Changing a nanobody against a DUF1798 family protein

The target is a DUF1798 family protein from Bacillaceae.

Target sequence: MTEDEQKKLHLQTNKLKELNNEAYGYFKLYSEGEKAADFIETVKPFADQVKEELDEWKPLALEWIKWKKPPYLHPEQIDQMAENFEILSVTCFQKDTKRKKLTERYKSIEYTLSLILQP

Starting nanobody, numbered sequentially rather than by an antibody scheme: QVQLVESGGGLVQAGGSLRLSCAASGYISGIVVVGWFRQAPGKEREGVAAMVLSTGTTLYADSVKGRFTISRDKGKNTVYLQMDSLKPEDTATYYCAADWEDGDFDDWDHWGQGTQVTVSS

Backbone model:
């Protein structure tokens, strides 16, 4: 894995950390009240952004695992995190969802991303 | 112990501006999100703006986008809500809230007492 590819992976991983925090922020922001986030102007653009970033990041993350072979991170965790993140990117706007489950997704995503950023 | 104290509310004409402050004192280490909420009489409390402190990411309810700006002064442990182009519909009691990384993720961990904003037509 080239040095340029490693730098790109770190930039993309940090961007995903930002999006995860943004999802958590949306969850907290919409946690009270009757008004829902606008689907066209807020929910869909955010979910699309998360999916696009995951699609670009995932091949490099899987290549990094194959190259570095970290004992603490396996390819199935990458796939699981990506699926959880896509779910989170929509459900973070929902009021009546299981909030404990949503915060567990946030924490799991943060943990997985932090493992890639470790030296 | 933590305390959140809102200030800066008042009476303003439609189209005017106000700046709310939320000063935090006590144990503030570990706060991950700060938010502004509002409650009009007879309505449920609703989210207005939030900031993720680790990145400075700002988020807004659709009804206030482009008019309200959340910001912070890290040196003073204070978060602000700049409210421009105010409408009568913005009339409410405004609350700040904070969430800790090791707190109850289902709810906001701490709330201020609120400050009144009244926008006349």
């Amino acid at each position: 894995m080239t040095e340029d590819e490693q730098k790109k992976l770190h930039l993309q991983t940090n961007k995903l950390k930002e999006l995860n925090n943004e999802a958590y922020g949306y969850f907290k922001l919409y946690s009270e009240g009757e008004k829902a986030a606008d689907f066209i102007e807020t929910v869909k653009p955010f979910a699309d952004q998360v999916k696009e970033e995951l699609d670009e990041w995932k091949p490099l993350a899987l290549e990094w695992i194959k190259w570095k072979k970290p004992p603490y991170l396996h390819p199935e965790q990458i796939d699981q995190m990506a699926e959880n993140f896509e779910i989170l990117s929509v459900t973070c706007f929902q009021k009546d969802t299981k909030r404990k489950k949503l915060t567990e997704r946030y924490k799991s995503i943060e943990y997985t991303l932090s493992l890639i950023l470790q030296p | 112990q933590v305390q959140l104290v809102e200030s800066g509310g008042g009476l303003v004409q439609a189209g005017g501006s106000l700046r709310l402050s939320c000063a935090a004192s006590g144990y503030i280490s570990g706060i991950v999100v700060v938010g502004w909420f509002r409650q009009a009489p007879g309505k449920e409390r609703e989210g207005v703006a939030a900031m993720v402190l680790s990145t400075g990411t700002t988020l807004y309810a659709d009804s206030v986008k482009g008019r309200f700006t959340i910001s912070r002064d890290k040196g003073k442990n204070t978060v602000y809500l700049q409210m421009d182009s105010l409408k009568p519909e913005d009339t409410a009691t405004y609350y700040c809230a904070a969430d800790w990384e090791d707190g109850d993720f289902d709810d906001w961990d701490h709330w201020g007492q609120g400050t009144q904003v009244t926008v006349s037509s």

All structures and effects on binding described here are computed, not measured.

The first step is Asp99→Ile in the binder's CDR3, where the aspartate hydrogen-bonds to target Tyr24 and forms a salt bridge with target Lys28. For the binder carrying this change, predicted association is strongly disfavored relative to the starting design, which remains the current lead. No reliable bound arrangement emerges, plausibly because isoleucine can make neither polar interaction.

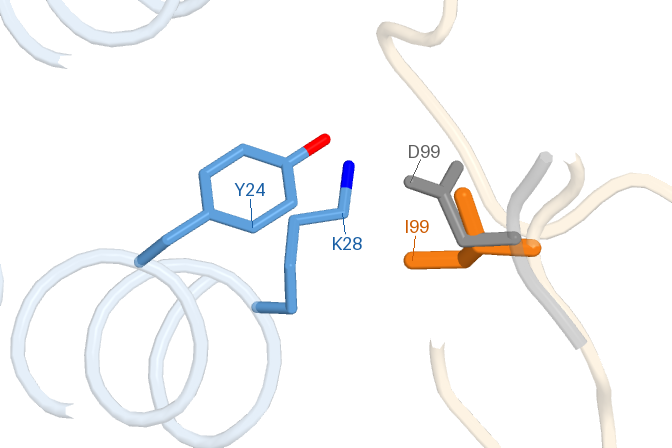
Asp99→Ile beside target Tyr24 and Lys28, with the old side chain gray, the new one orange and target residues blue. The close-ups each come from a single predicted structure, whose polar contacts are dashed; only those that persist from model to model count as bonds in the text.

Next comes Val52→Phe + Asp99→Leu + Asp106→Asn. Besides Asp99, this alters CDR2's Val52, which rests against target Asn21, and CDR3's Asp106, which hydrogen-bonds to target Arg99 and Lys100. What the combination does is sharply reduce predicted binding. The binder cannot be placed with confidence. Losing Asp99 may be enough to explain this, but the effects cannot be separated.

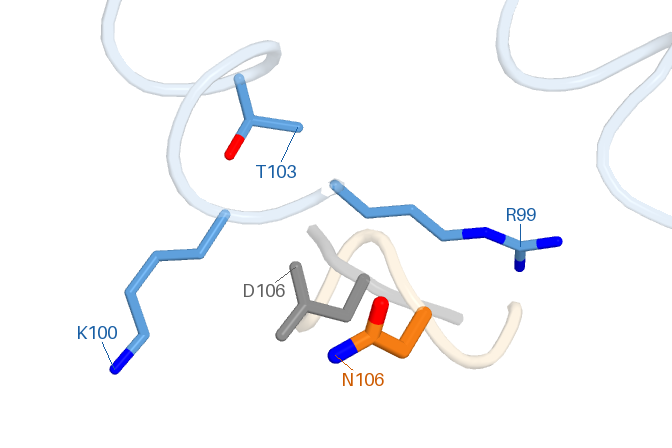
Asp106→Asn, overlaid on the earlier design's pose, with target Arg99, Lys100 and Thr103.

Val52→Phe + Asp99→Ile + Trp108→Tyr revisits two of those positions and adds CDR3's Trp108, which hydrogen-bonds to target Ser31 and the backbone of target Lys28. This complex is predicted to bind far less tightly than the current lead. Its geometry is again uncertain, and since Asp99→Ile is so damaging alone, we learn little about its companions.

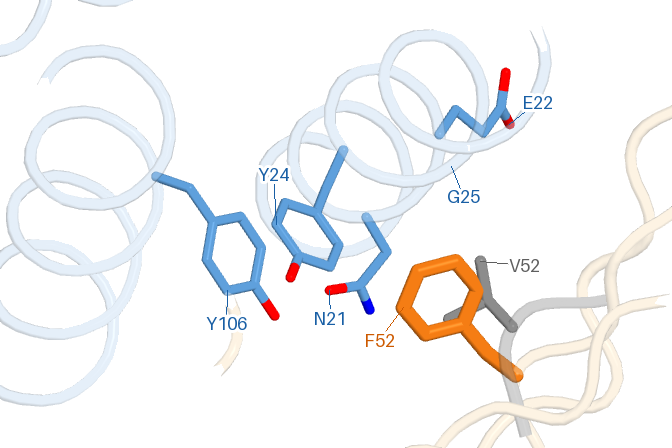
Val52→Phe with target Asn21, Glu22, Tyr24, Gly25 and Tyr106.

In Val52→Thr + Ser54→Asn + Asp104→Asn, the two original CDR2 residues meet target Asn21, the serine through a hydrogen bond, while CDR3's Asp104 has no stable partner. Under this variant, the interaction is expected to be essentially unaffected, and the lead stays. Thr52 only grazes target Asn21 and Gly25, and neither new asparagine holds a contact, suggesting that the serine's bond is dispensable.

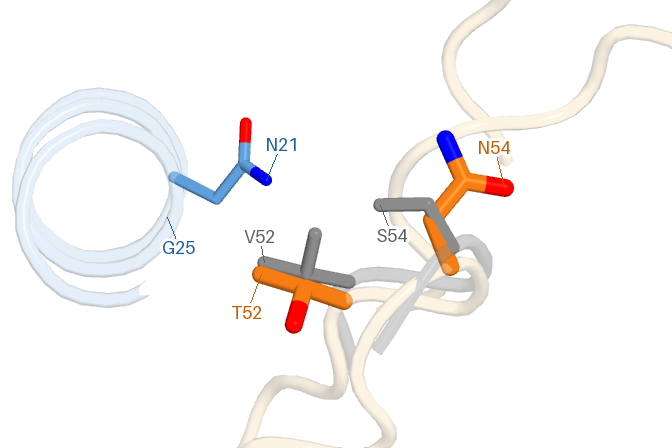
Val52→Thr + Ser54→Asn with target Asn21 and Gly25.

Val32→Phe enlarges a CDR1 residue that hardly reaches target Tyr24. For this binder, predicted association is favored, and it becomes the current lead. The ring lies against target Asn21, Tyr24 and Tyr106, probably covering surface that valine is too short to bury. That apparently outweighs a lost salt bridge between binder Asp107 and target Arg99.

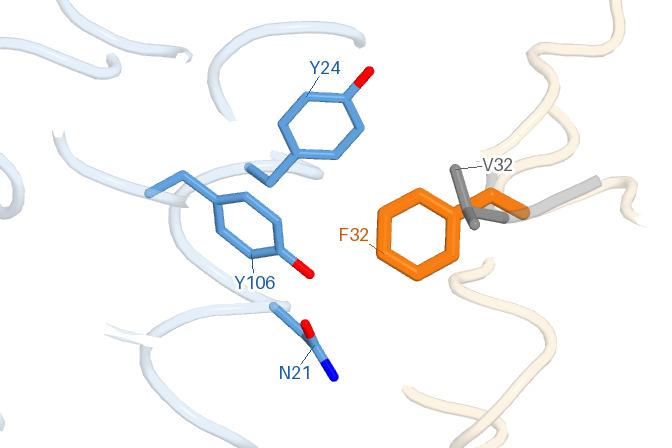
Val32→Phe with target Asn21, Tyr24 and Tyr106.

Asp99→Gly removes the binder side chain that engages target Tyr24 and Lys28. Its effect is to reduce predicted binding. Glycine makes no lasting contact, and because it adds no bulk, crowding alone is unlikely to explain the trouble with replacing Asp99.

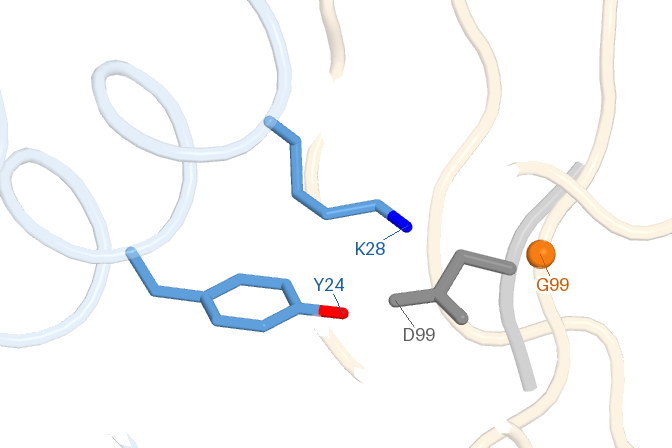
Asp99→Gly with target Tyr24 and Lys28.

Phe32→Lys + Val33→His + Phe105→Ser replaces the new ring, its CDR1 neighbor on target Tyr24, and a CDR3 ring lying against target Tyr24, Thr103 and Lys107. The modelled complex binds less tightly than the current lead. His33 still meets Tyr24, but Lys32 finds no partner, Ser105 merely brushes target Lys28, and binder Asp99 loses its hydrogen bond. Reduced aromatic packing is a likely contributor.

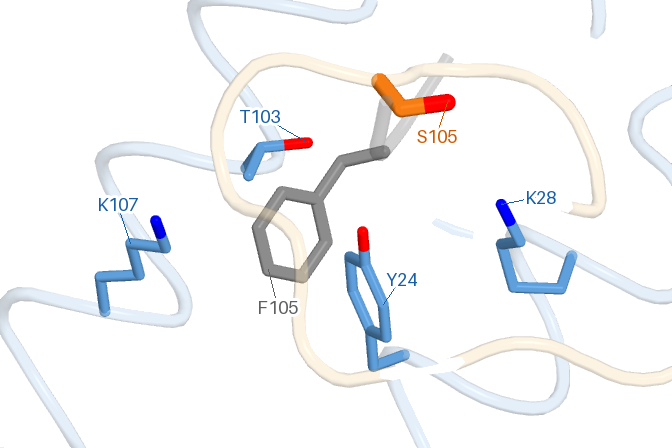
Phe105→Ser with target Tyr24, Lys28, Thr103 and Lys107.

Asp104→Thr alters a CDR3 residue just within reach of target Lys28. Under this variant, the predicted interaction is about the same, and the change is not kept. Threonine makes an equally marginal contact, so this side chain seems to contribute little in the present lead.

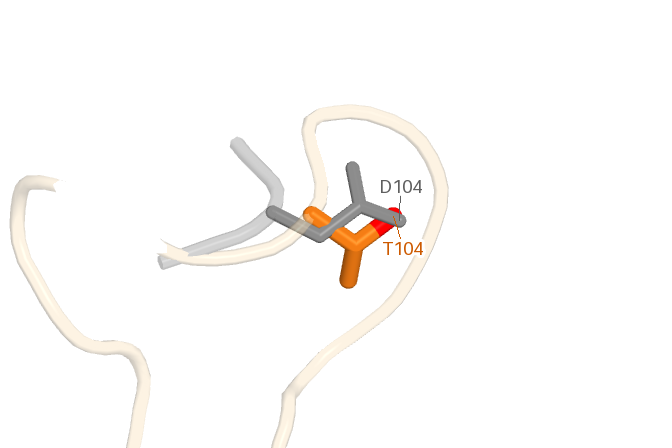
Asp104→Thr, with no target residue near enough to draw.

Phe32→Trp + Val52→Tyr + Asp106→Tyr enlarges two binder residues that touch target Asn21, plus an aspartate now loosely adjoining target Lys28, Arg99, Lys100 and Thr103. For this binder, predicted association is strongly disfavored. Tyr52 hydrogen-bonds to the target backbone at Asn21 and Gly25, and binder Tyr106 lies on target Arg99 and Lys100. However, Trp32 retains only target Tyr106, while binder Val33 and Asp99 lose their packing and hydrogen bond, respectively, with target Tyr24. The added bulk may buy new contacts by displacing more useful ones.

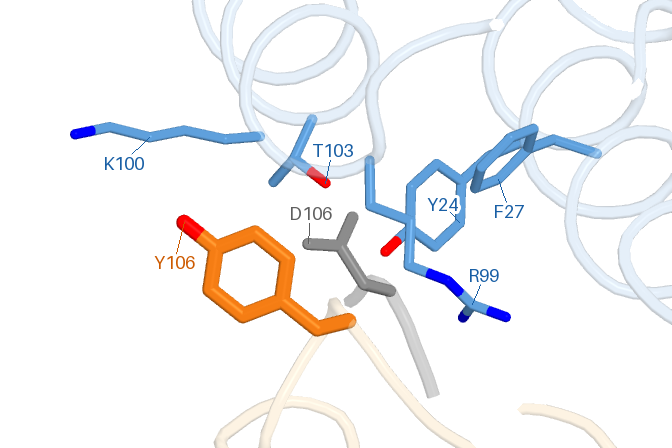
Asp106→Tyr with target Tyr24, Phe27, Arg99, Lys100 and Thr103.

Leu59→Arg changes a CDR2 residue seated on the target helix at Glu22, Gly25 and Tyr26. The complex is predicted to bind far less tightly than the current lead, and no dependable pose results. Although arginine could in principle pair with Glu22, the shallow surface over a glycine probably suits a compact nonpolar group better.

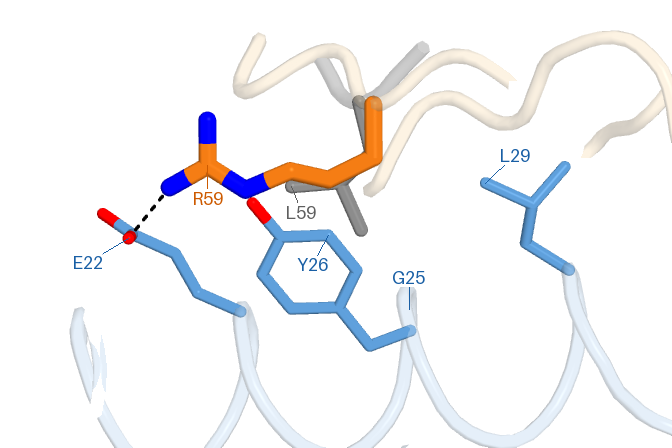
Leu59→Arg with target Glu22, Gly25, Tyr26 and Leu29.

Phe105→Tyr adds a hydroxyl to the binder ring beside target Tyr24, Thr103 and Lys107. The interaction is expected to be largely unaffected, so phenylalanine stays. Tyrosine keeps only the Thr103 contact, and the contacts do not explain why that costs so little.

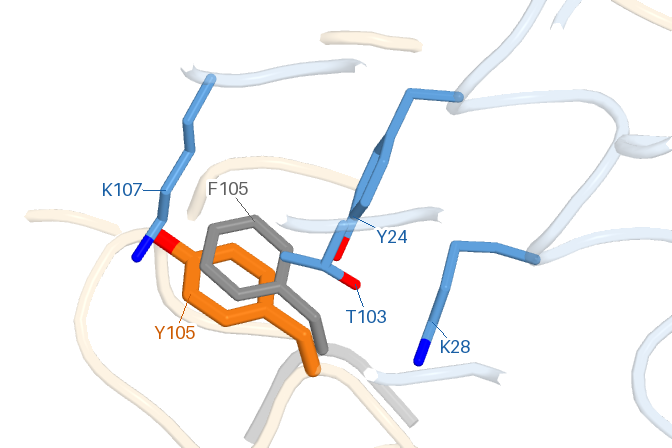
Phe105→Tyr with target Tyr24, Lys28, Thr103 and Lys107.

Phe105→Leu exchanges the same ring for a branched aliphatic group. For this binder, predicted association is on par with the current lead, which is retained. Leucine preserves the packing partners and adds a backbone hydrogen bond to target Tyr24, suggesting that aromaticity is optional here.

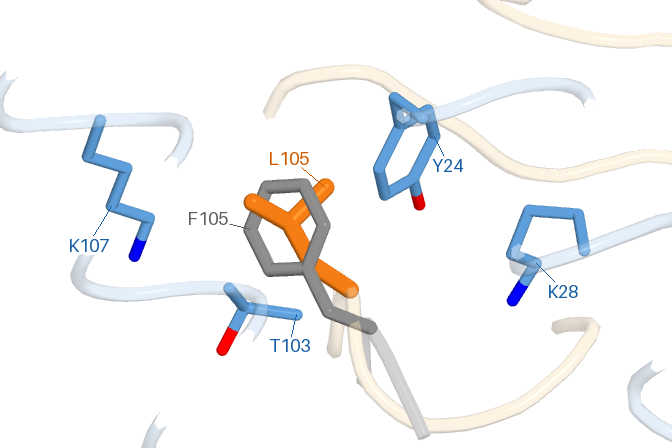
Phe105→Leu with target Tyr24, Lys28, Thr103 and Lys107.

Phe32→Arg + Val33→Phe + Leu59→Gln alters three binder residues that lie along the target helix between Asn21 and Tyr26. What this does is greatly weaken predicted binding. There is no trustworthy structure to inspect. Making two nonpolar contacts polar could be responsible, as could crowding at position 33.

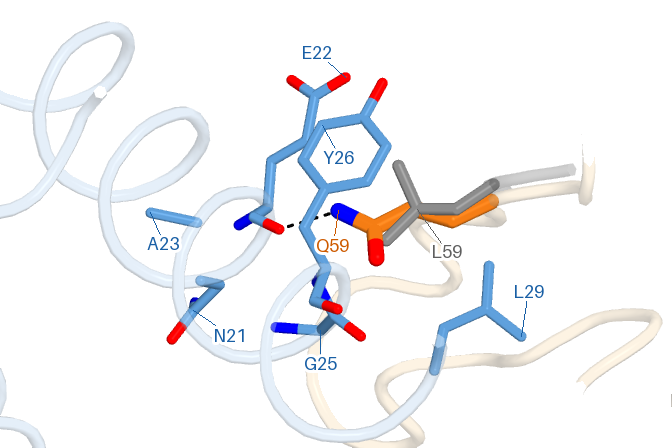
Leu59→Gln with target Asn21, Glu22, Ala23, Gly25, Tyr26 and Leu29.

In Val33→Leu + Trp100→Glu + Glu101→Leu, the original valine touches target Tyr24, while neither CDR3 residue has a consistent contact. The complex is predicted to bind more tightly, and all three changes enter the current lead. Leu33 sits against target Gly25 and Lys28, Leu101 covers target Tyr24 and Tyr106, and Glu100 only skims Tyr24. Binder Asp102 gains a salt bridge to target Lys107, though some packing elsewhere is lost. Nonpolar burial by the leucines is a plausible cause, but no change is isolated.

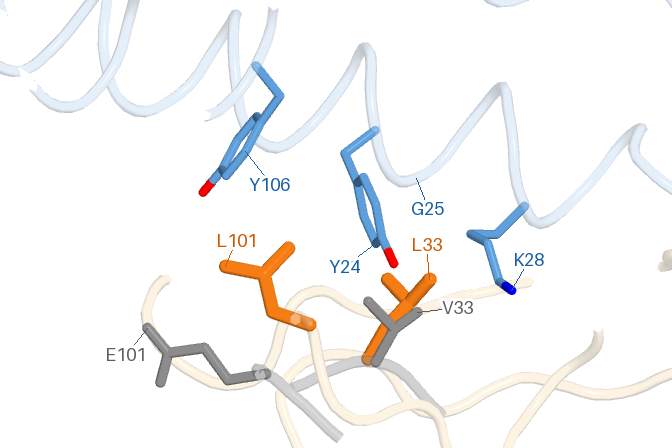
Val33→Leu + Glu101→Leu with target Tyr24, Gly25, Lys28 and Tyr106.

Phe32→Tyr + Asp102→Tyr + Asp106→Gln involves the binder ring on target Asn21 and Tyr24, the aspartate paired with target Lys107, and a residue whose backbone bonds to target Arg99. Under this variant, the predicted interaction is heavily disfavored. Tyr32 hydrogen-bonds to Asn21 but leaves Tyr24, and the other two make only glancing contacts. Removing negative charges beside a basic stretch of the target may add to the cost.

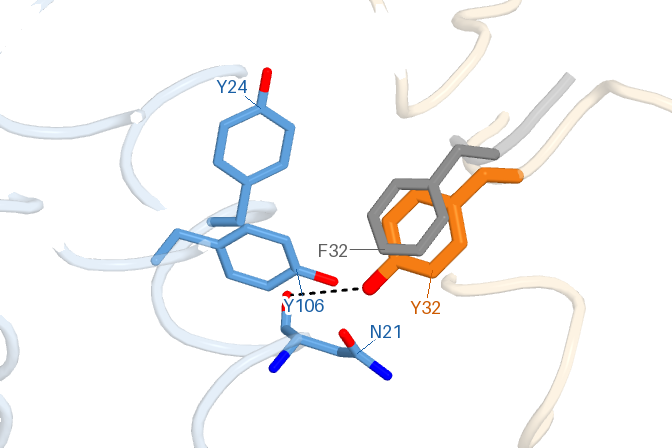
Phe32→Tyr with target Asn21, Tyr24 and Tyr106.

Phe32→Val + Leu33→Val + Leu101→Glu restores the starting residues at positions now covering target Asn21, Tyr24, Gly25, Lys28 and Tyr106. For this binder, predicted association is disfavored relative to the current lead. Val33 returns to Tyr24, but Val32 and Glu101 disengage. Since binder Glu100 remains, the result supports a collective role for the three larger hydrophobic residues.

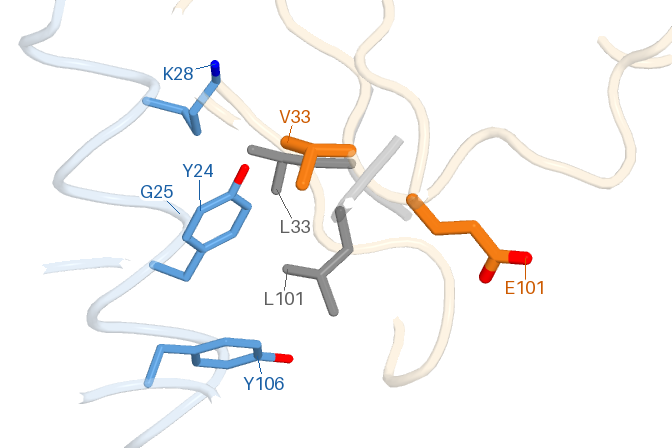
Leu33→Val + Leu101→Glu with target Tyr24, Gly25, Lys28 and Tyr106.

Leu101→Ile reshapes the binder side chain on target Tyr24 and Tyr106. Basically, it leaves predicted binding as it was, and leucine stays. Isoleucine reaches both tyrosines, so nonpolar character probably matters more than where the chain branches.

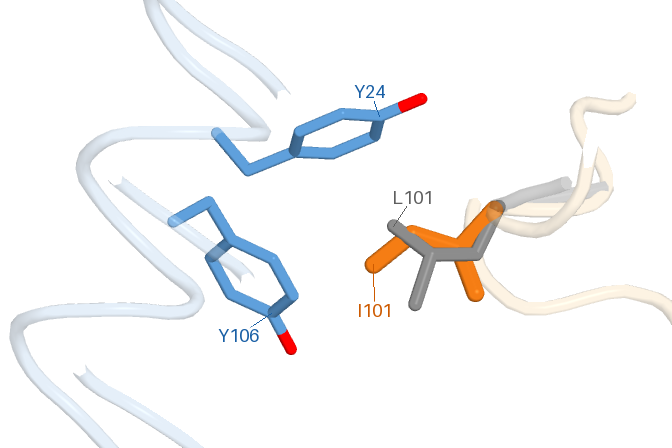
Leu101→Ile with target Tyr24 and Tyr106.

Val52→Leu lengthens the CDR2 residue against target Asn21. The modelled complex binds more tightly and becomes the current lead. Leucine also reaches target Glu22, likely filling the space along the helix better. Wider adjustments may contribute: binder Thr55 meets target Glu18 and binder Glu44 pairs with target Lys95, while binder Asp102 loses its salt bridge.

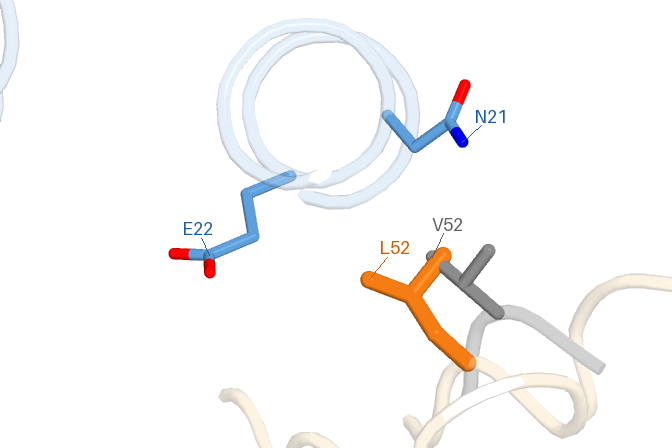
Val52→Leu with target Asn21 and Glu22.

Asp99→Asn keeps the shape but removes the charge of the binder residue bonded to target Tyr24 and Lys28. Under this variant, the interaction is expected to be strongly disfavored. Asparagine preserves the Tyr24 hydrogen bond but not the Lys28 salt bridge, and binder Asp104 and Phe105 also lose contacts. The charge appears to be crucial, perhaps partly by positioning CDR3.

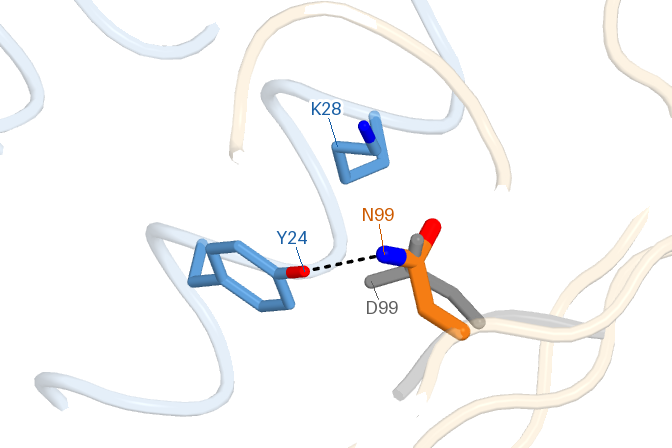
Asp99→Asn with target Tyr24 and Lys28.

The best design overall carries Val32→Phe + Val33→Leu + Val52→Leu + Trp100→Glu + Glu101→Leu. It is predicted to bind far better than the starting nanobody, with a confidently modelled interface.

Final sequence: QVQLVESGGGLVQAGGSLRLSCAASGYISGIFLVGWFRQAPGKEREGVAAMLLSTGTTLYADSVKGRFTISRDKGKNTVYLQMDSLKPEDTATYYCAADELDGDFDDWDHWGQGTQVTVSS

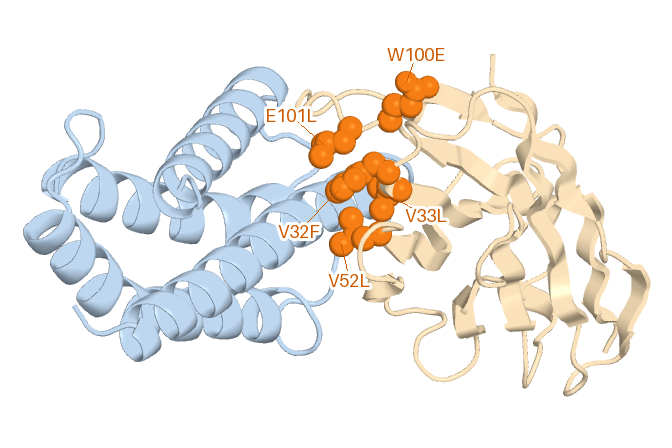
The final complex, with the target pale blue, the binder pale orange and side chains that differ from the start as orange spheres.

For this target, the predictions favor a binder that combines a charged anchor with hydrophobic cover along the helix bearing Tyr24. The anchor is binder Asp99, paired with target Lys28 and hydrogen-bonded to Tyr24. Around it, they favor phenylalanine at binder position 32, leucine at 52 and 59, and leucine or isoleucine at 101 against target Tyr24 and Tyr106. Leucine also fits at 33, although its benefit and that of position 101 are seen only in combination. Binder position 105 accepts phenylalanine, tyrosine or leucine, and 54 and 104 appear tolerant, at least before the CDR3 contacts rearrange.

Above all, the predictions argue against neutralizing Asp99, even with asparagine, or placing arginine at 59. They also disfavor combinations that make the hydrophobic positions charged or polar, or that introduce several bulky aromatics at once, even when new hydrogen bonds appear.